Client: The target is peptidyl-tRNA hydrolase from Methanosarcina acetivorans. The site spans helices, strands and loops, and the binder is an antibody Fv.

Target: MSEYKQCIVTRDDLKLSKGKFAVQVAHAALSAAEWASKSDLEKWKEGGQKKIVLRVPTIKDLYELKEKARREGLPTALIQDAGLTEIPAGTVTVLGIGPAKEEVIDKVTRDLKLV

Starting design: VH: EVQLVESGGGLVQPGGSLRLSCAASGFTFSKFNMNWVRQAPGKGLEWVGEIRKPTEGGTTHYAESVKGRFTISRDDSKNSLYLQMNSLKTEDTAVYYCARLFIDNYGPGDPDNLEAPWGQGTTVTVSS VL: DIVMTQTPLSLSVTPGQPASISCKSSQSYDPYQIEYSINWVLQKPGQSPQRLIYELSKRFSGVPDRFSGSGSGTDFTLKISRVEAEDVGVYYCMQSLPPKTFGQGTKLEIK

Folding the sequences together gives this model.
């Protein structure tokens, strides 16, 4: 049974190509993992690095989730686009949350929809 | 203690060049985006540019007033931020600050993540 | 470039009284985050600038809770509920979308 996971939260109100979307998810996974405690990171890796990709309607939802995650002591990373032709530079695209214990992650993400 | 210390300011003639340095200590420099901000005598703050952390590709952005003349770089092995200033104009006369301006990331693994240090500044004077 | 316009440019406040500073952006990028890119910076006399507020309304560590940020659309406000002598200085709003831009500053004085 997995006790650890990472969630990546995406925005429905952005139209990203499949390639750009995949890269933003990958950025979130790596960047959020950099901020995890050593213990949580190691346990998550041992369990297979479970990742769940979720969706929310707007950027407001991302910032609300970031604050909820911060209050729970969870690592987070907001990912900004580098200014490719699809969206303006500096646009927040995705939010990484965790890795951490599933039960703590669930406090923040339980009601969110899968991509 | 989180610190940023700028250096390399001085007097230079219009058209000249100068290189500013910012030495960081007390935090993991490579995890943070870094900025240069300047303040002309008796004036307000003006953003000069930024350099992103390596995990975000190390990309740079500049204010239009300096684009093409200034180059920001970083050396994460030396915990250092640099500003190369070329083709200097009298309008570039200012105190130059390095700073962490934005919080993109958060986590329990770095307890100083919410600190927002600015350096004490270094003065550049461009005058004939 | 997004222009940030502050009003007033100067204000004088009796200690213990509230103060309010307005900051207006020239554009809104609502799906792109102008509201969450709003920050407030204080420069005390003779000192380097210091951060007060990030992401519209969140206080940096060590910032007293008498400071609050708010706003929506293109209109943003910094409020100080009870001004103290140590609050003197110049207050800047800043938006953090590239290219980042500051307001002109508002000088707060005690009188």
């Amino acid at each position: 049974m997995s006790e650890y996971k990472q969630c990546i939260v995406t925005r429905d109100d952005l139209k990203l190509s499949k390639g750009k979307f995949a890269v933003q998810v990958a950025h979130a996974a790596l960047s959020a993992a950099e901020w995890a405690s050593k213990s949580d990171l190691e346990k998550w890796k041992e369990g297979g690095q479970k990742k769940i990709v979720l969706r929310v309607p707007t950027i407001k939802d991302l910032y609300e989730l970031k604050e909820k995650a911060r209050r729970e002591g969870l690592p987070t990373a907001l990912i900004q686009d580098a200014g490719l032709t699809e969206i303006p530079a500096g646009t927040v695209t995705v939010l990484g949350i965790g890795p951490a214990k599933e039960e703590v992650i669930d406090k923040v993400t339980r009601d969110l929809k899968l991509v | 203690e989180v610190q940023l210390v700028e250096s390399g300011g001085g007097l230079v003639q219009p058209g000249g060049s100068l290189r500013l340095s910012c030495a960081a200590s007390g935090f993991t420099f490579s995890k943070f985006n870094m900025n240069w901000v300047r303040q002309a005598p008796g004036k307000g703050l003006e953003w000069v540019g930024e350099i992103r952390k390596p995990t975000e590709g190390g990309t740079t952005h500049y204010a239009e007033s300096v684009k093409g003349r200034f180059t920001i770089s970083r050396d994460d092995s030396k915990n250092s931020l640099y500003l190369q200033m070329n083709s200097l104009k009298t309008e570039d006369t200012a105190v130059y600050y390095c700073a962490r301006l934005f919080i993109d990331n958060y986590g329990p693994g770095d307890p100083d993540n919410l600190e927002a240090p600015w350096g004490q500044g270094t003065t550049v004077t461009v005058s004939s | 470039d997004i222009v940030m316009t502050q009003t007033p440019l100067s204000l004088s406040v009796t200690p213990g009284q509230p103060a309010s500073i307005s900051c207006k952006s020239s554009q809104s990028y609502d799906p792109y985050q102008i509201e969450y890119s709003i920050n407030w910076v204080l420069q005390k006399p003779g000192q380097s600038p210091q951060r007060l507020i990030y992401e519209l309304s969140k206080r940096f560590s060590g910032v007293p809770d008498r400071f609050s940020g708010s706003g929506s659309g293109t209109d943003f406000t910094l409020k100080i509920s009870r001004v103290e002598a140590e609050d003197v200085g110049v207050y800047y709003c800043m938006q953090s979308l590239p290219p980042k831009t500051f307001g002109q500053g508002t000088k707060l004085e005690i009188k």

How do they meet?

Consultant: Binder residues carry HC or LC for heavy or light chain, numbered sequentially along each; unprefixed residues are the target's. CDR-H3 pairs its backbone with strand residues T76 and L78, several HC residues surround W35, and the LC meets the helix bearing Y63, K66 and E67. All structures and outcomes here come from computation rather than measurement. Each round alters the template, the best design so far.

Client: What does HC E56→Q do in CDR-H2?

Consultant: The glutamate has no stable target contact. The prediction comes out about level, so the template stays. The pose shifts, but glutamine only grazes S31, L78 and I79, apparently adding little.

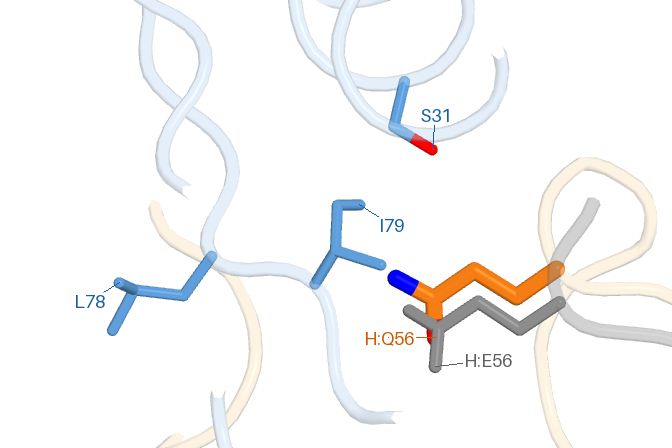
HC E56→Q beside S31, L78 and I79, with the old side chain gray, the new one orange and target residues blue. The close-ups each come from a single predicted structure, whose polar contacts are dashed; the text follows the consensus of the predictions, so the two can differ.

Client: And LC P98→I, in CDR-L3?

Consultant: Proline rests against G90. The substitution comes out ahead in the prediction and becomes the template. Isoleucine contacts both A89 and G90 and forms a backbone-to-backbone hydrogen bond with A89. Proline lacks an amide hydrogen and restricts the backbone, so replacing it plausibly allows this pairing. Elsewhere, HC E56 now meets I79.

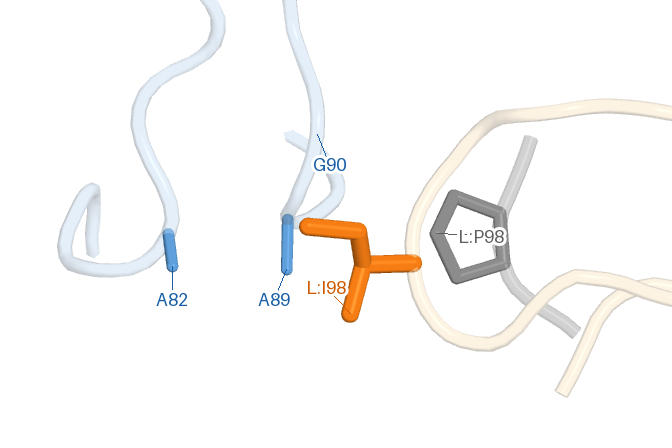
LC P98→I with A82, A89 and G90.

Client: What about LC Y29→V, in CDR-L1?

Consultant: The tyrosine lies against P88. Little change is expected, and the template stands. The shorter valine loses steady contact, suggesting that this ring contact is dispensable or offset by a new hydrogen bond from LC Q33 to R11.

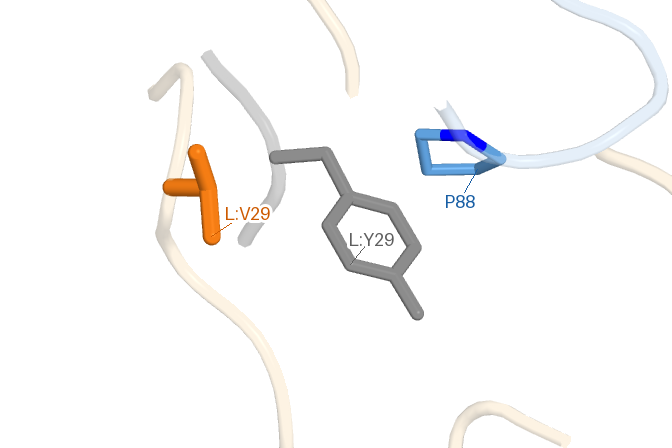
LC Y29→V near P88.

Client: How does HC K53→S fare in CDR-H2?

Consultant: Lysine only brushes S31. The designs roughly tie, so lysine stays. Serine makes no lasting contact, and there was probably little to lose.

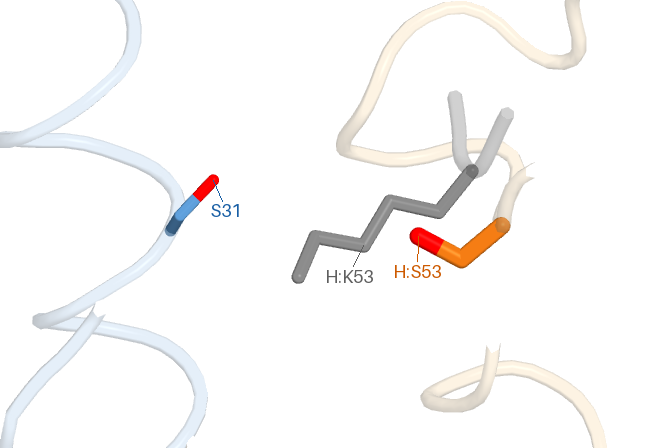
HC K53→S near S31.

Client: And LC Y36→W, in CDR-L1?

Consultant: Tyrosine sits against K60 and Y63 on a helix. The prediction hardly moves, leaving the template alone. Tryptophan keeps only Y63, so the larger ring seems to find no extra useful surface.

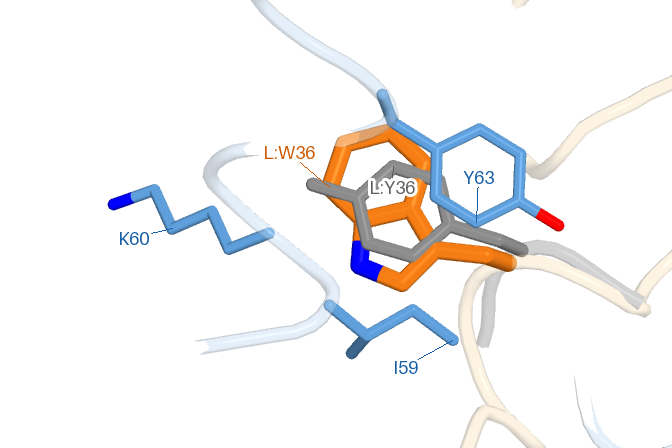
LC Y36→W with I59, K60 and Y63.

Client: What happens with HC G57→S, in CDR-H2?

Consultant: Glycine is at the fringe of H27. Serine is expected neither to help nor to hurt, and is not kept. It too only skims H27, its hydroxyl apparently finding no target partner.

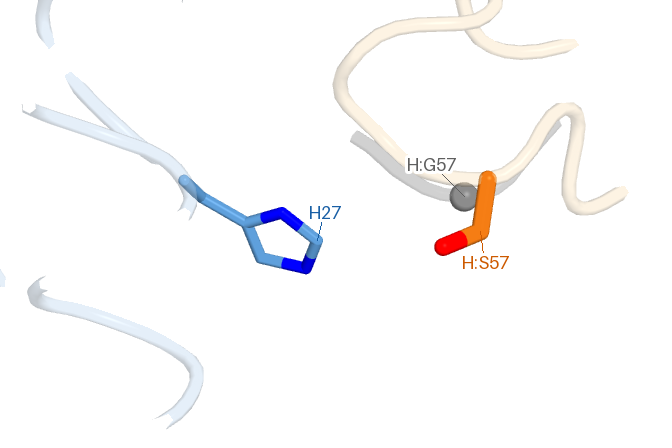
HC G57→S beside H27.

Client: What of HC P108→M, in CDR-H3?

Consultant: Proline leans on P75. This round comes out about even, and proline remains. Methionine instead touches S37 and pairs its backbone with that of W35, while HC T55 loses hydrogen bonds to H27 and S31. The gains and losses may cancel.

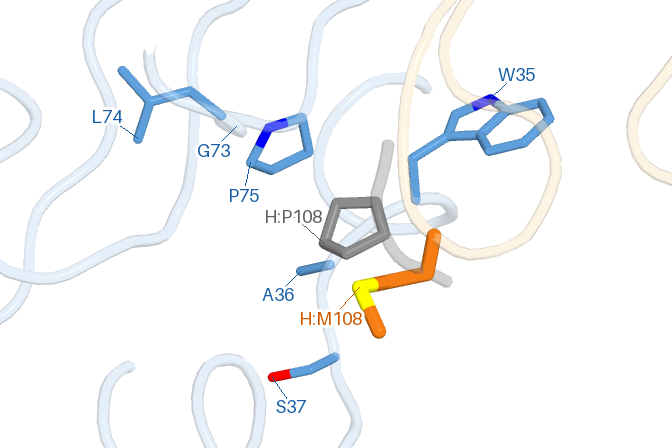
HC P108→M with W35, S37 and P75.

Client: And LC Q33→D, in CDR-L1?

Consultant: Glutamine contacts I59. No real difference is predicted, so the template holds. Aspartate, shorter and charged, is a poor partner for that nonpolar side chain and loses touch. New hydrogen bonds from HC Y106 to the backbones of K66 and R70 may compensate.

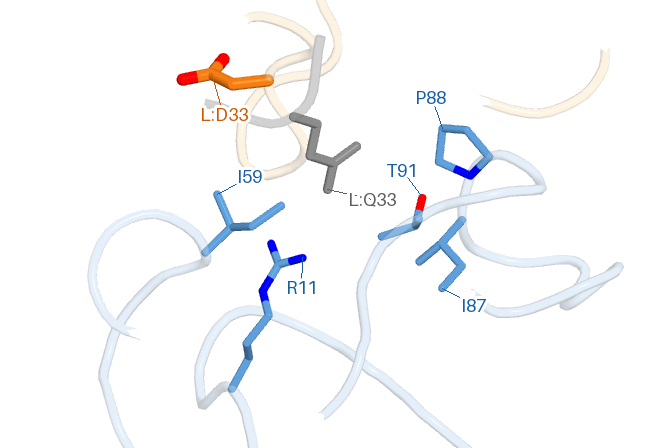
LC Q33→D with R11, I59 and P88.

Client: How about HC T55→K, in CDR-H2?

Consultant: Threonine nestles against L30 and E34, hydrogen-bonds to S31, and bonds to H27 through its own backbone. Lysine comes out behind in the prediction and is dropped. It keeps the H27 bond and the packing, and trades the S31 bond for a salt bridge with E34. Elsewhere, HC D104 loses its backbone pairing with L78. Accommodating the long side chain may disturb that strand pairing, at a cost the salt bridge cannot repay.

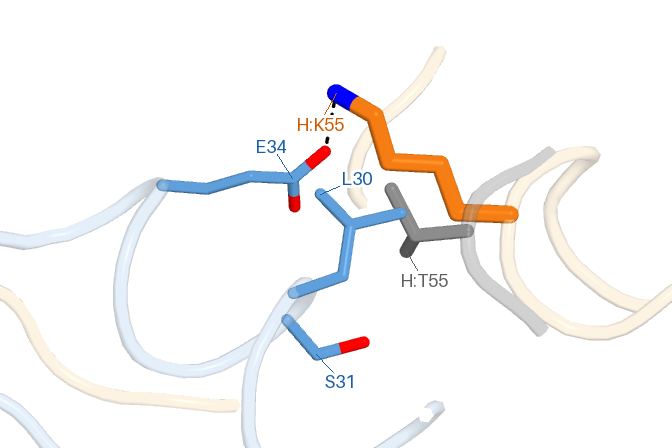
HC T55→K with L30, S31 and E34.

Client: What does HC G107→S do in CDR-H3?

Consultant: Glycine lightly touches W35 and P75. The result is essentially level, and glycine stays. Serine lies against W35 and hydrogen-bonds to its backbone, but HC T55 loses its bonds to H27 and S31, possibly offsetting the gain.

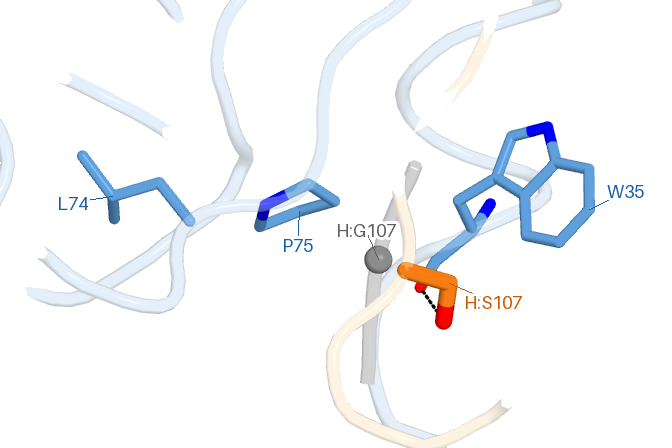
HC G107→S with W35, L74 and P75.

Client: And LC I98→Y, in CDR-L3?

Consultant: Isoleucine covers A89 and G90, with the backbone bond to A89. Tyrosine comes out slightly ahead in the prediction and enters the template. Its contacts are the same, so they do not explain the edge. The ring may fit the loop a little better, or a new hydrogen bond from HC N105 to the L78 backbone may contribute.

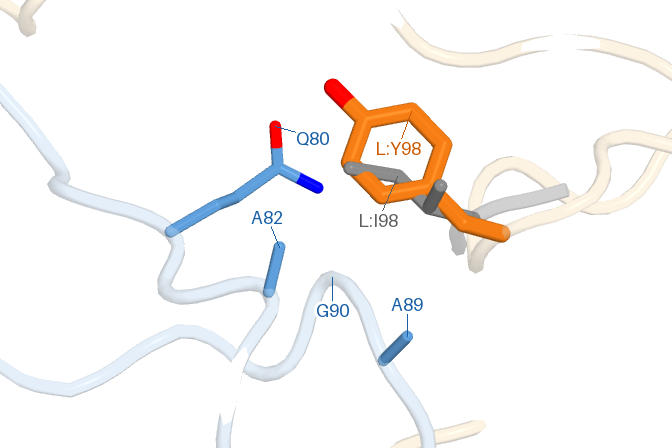
LC I98→Y with Q80, A82, A89 and G90.

Client: What about HC D104→N, in CDR-H3?

Consultant: Aspartate pairs backbone to backbone with L78. The substitution is expected to help slightly and is carried forward. Asparagine preserves the pairing and adds a hydrogen bond to Q80. Its amide can both donate and accept, which likely suits a glutamine partner. Hydrogen bonds from HC R52 to Q80 and HC N105 to L78 are lost, perhaps limiting the benefit.

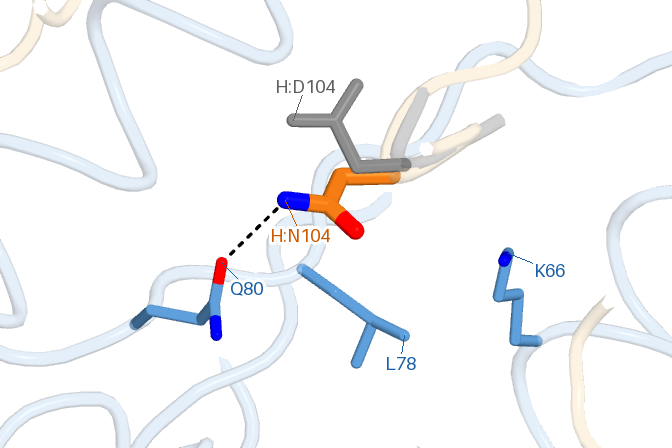
HC D104→N with K66, L78 and Q80.

Client: How does HC E56→Q fare on this template?

Consultant: Here the CDR-H2 glutamate hydrogen-bonds to S31 and rests on I79. Glutamine probably comes out behind in the prediction, so glutamate stays. The I79 contact survives but the S31 bond goes, perhaps because an amide accepts a hydroxyl's hydrogen less readily than a carboxylate. That would fit the level first round, when glutamate had no such bond to lose.

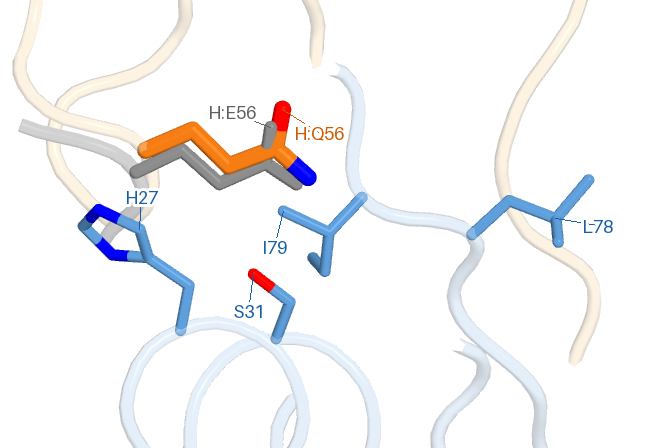
HC E56→Q with H27, S31 and I79.

Client: And LC Y32→E, in CDR-L1?

Consultant: Tyrosine lies among L14, I87, P88 and T91. The prediction is about unchanged, and the template is retained. Glutamate contacts K60 instead, hydrogen-bonding to its backbone. That, with added CDR-H3 contacts to K66 and L78, may make up for the lost ring packing.

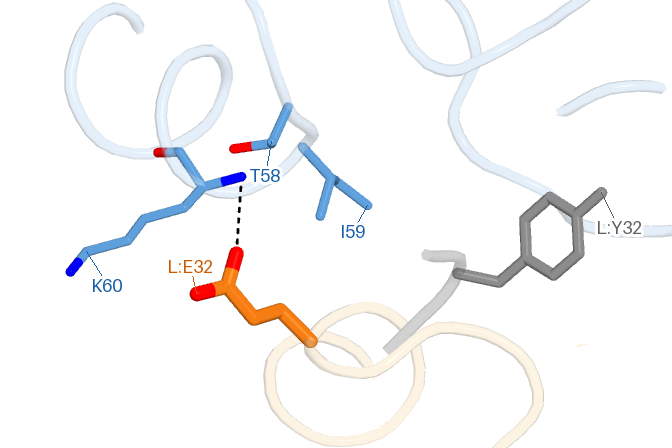
LC Y32→E with T58, I59 and K60, the old binder laid onto the new pose.

Client: Which design is best overall?

Consultant: The one carrying HC D104→N/LC P98→Y, which comes out far ahead of the start in the prediction, with a confidently modelled interface.

Final design: VH: EVQLVESGGGLVQPGGSLRLSCAASGFTFSKFNMNWVRQAPGKGLEWVGEIRKPTEGGTTHYAESVKGRFTISRDDSKNSLYLQMNSLKTEDTAVYYCARLFINNYGPGDPDNLEAPWGQGTTVTVSS VL: DIVMTQTPLSLSVTPGQPASISCKSSQSYDPYQIEYSINWVLQKPGQSPQRLIYELSKRFSGVPDRFSGSGSGTDFTLKISRVEAEDVGVYYCMQSLYPKTFGQGTKLEIK

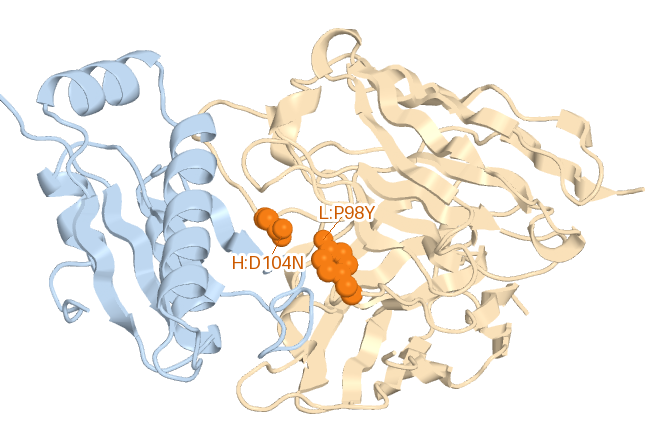
The whole final complex, with the target pale blue, the binder pale orange and side chains that differ from the start as orange spheres.

Client: What does this target want from a binder?

Consultant: The predictions favor backbone pairing in two places: HC N104 and HC Y106 along L78 and T76, and LC Y98 against A89. At LC 98 they prefer isoleucine to proline, and tyrosine slightly more. At HC 104 they lean toward a neutral amide that reaches Q80.

Along the helix bearing S31 and E34, they favor compact threonine at HC 55 and probably a carboxylate at HC 56. The modelled interface also uses HC F32 and HC N105 against W35, an aromatic ring at LC 36 against Y63, and salt bridges from LC E55 to K66 and LC K58 to E67, though of these only LC 36 is varied.

CDR-L1 tolerates several substitutions without predicted gain. The predictions argue against proline at LC 98, lysine at HC 55 and probably glutamine at HC 56 once glutamate reaches S31, and they suggest caution with any new contact that costs the strand pairing.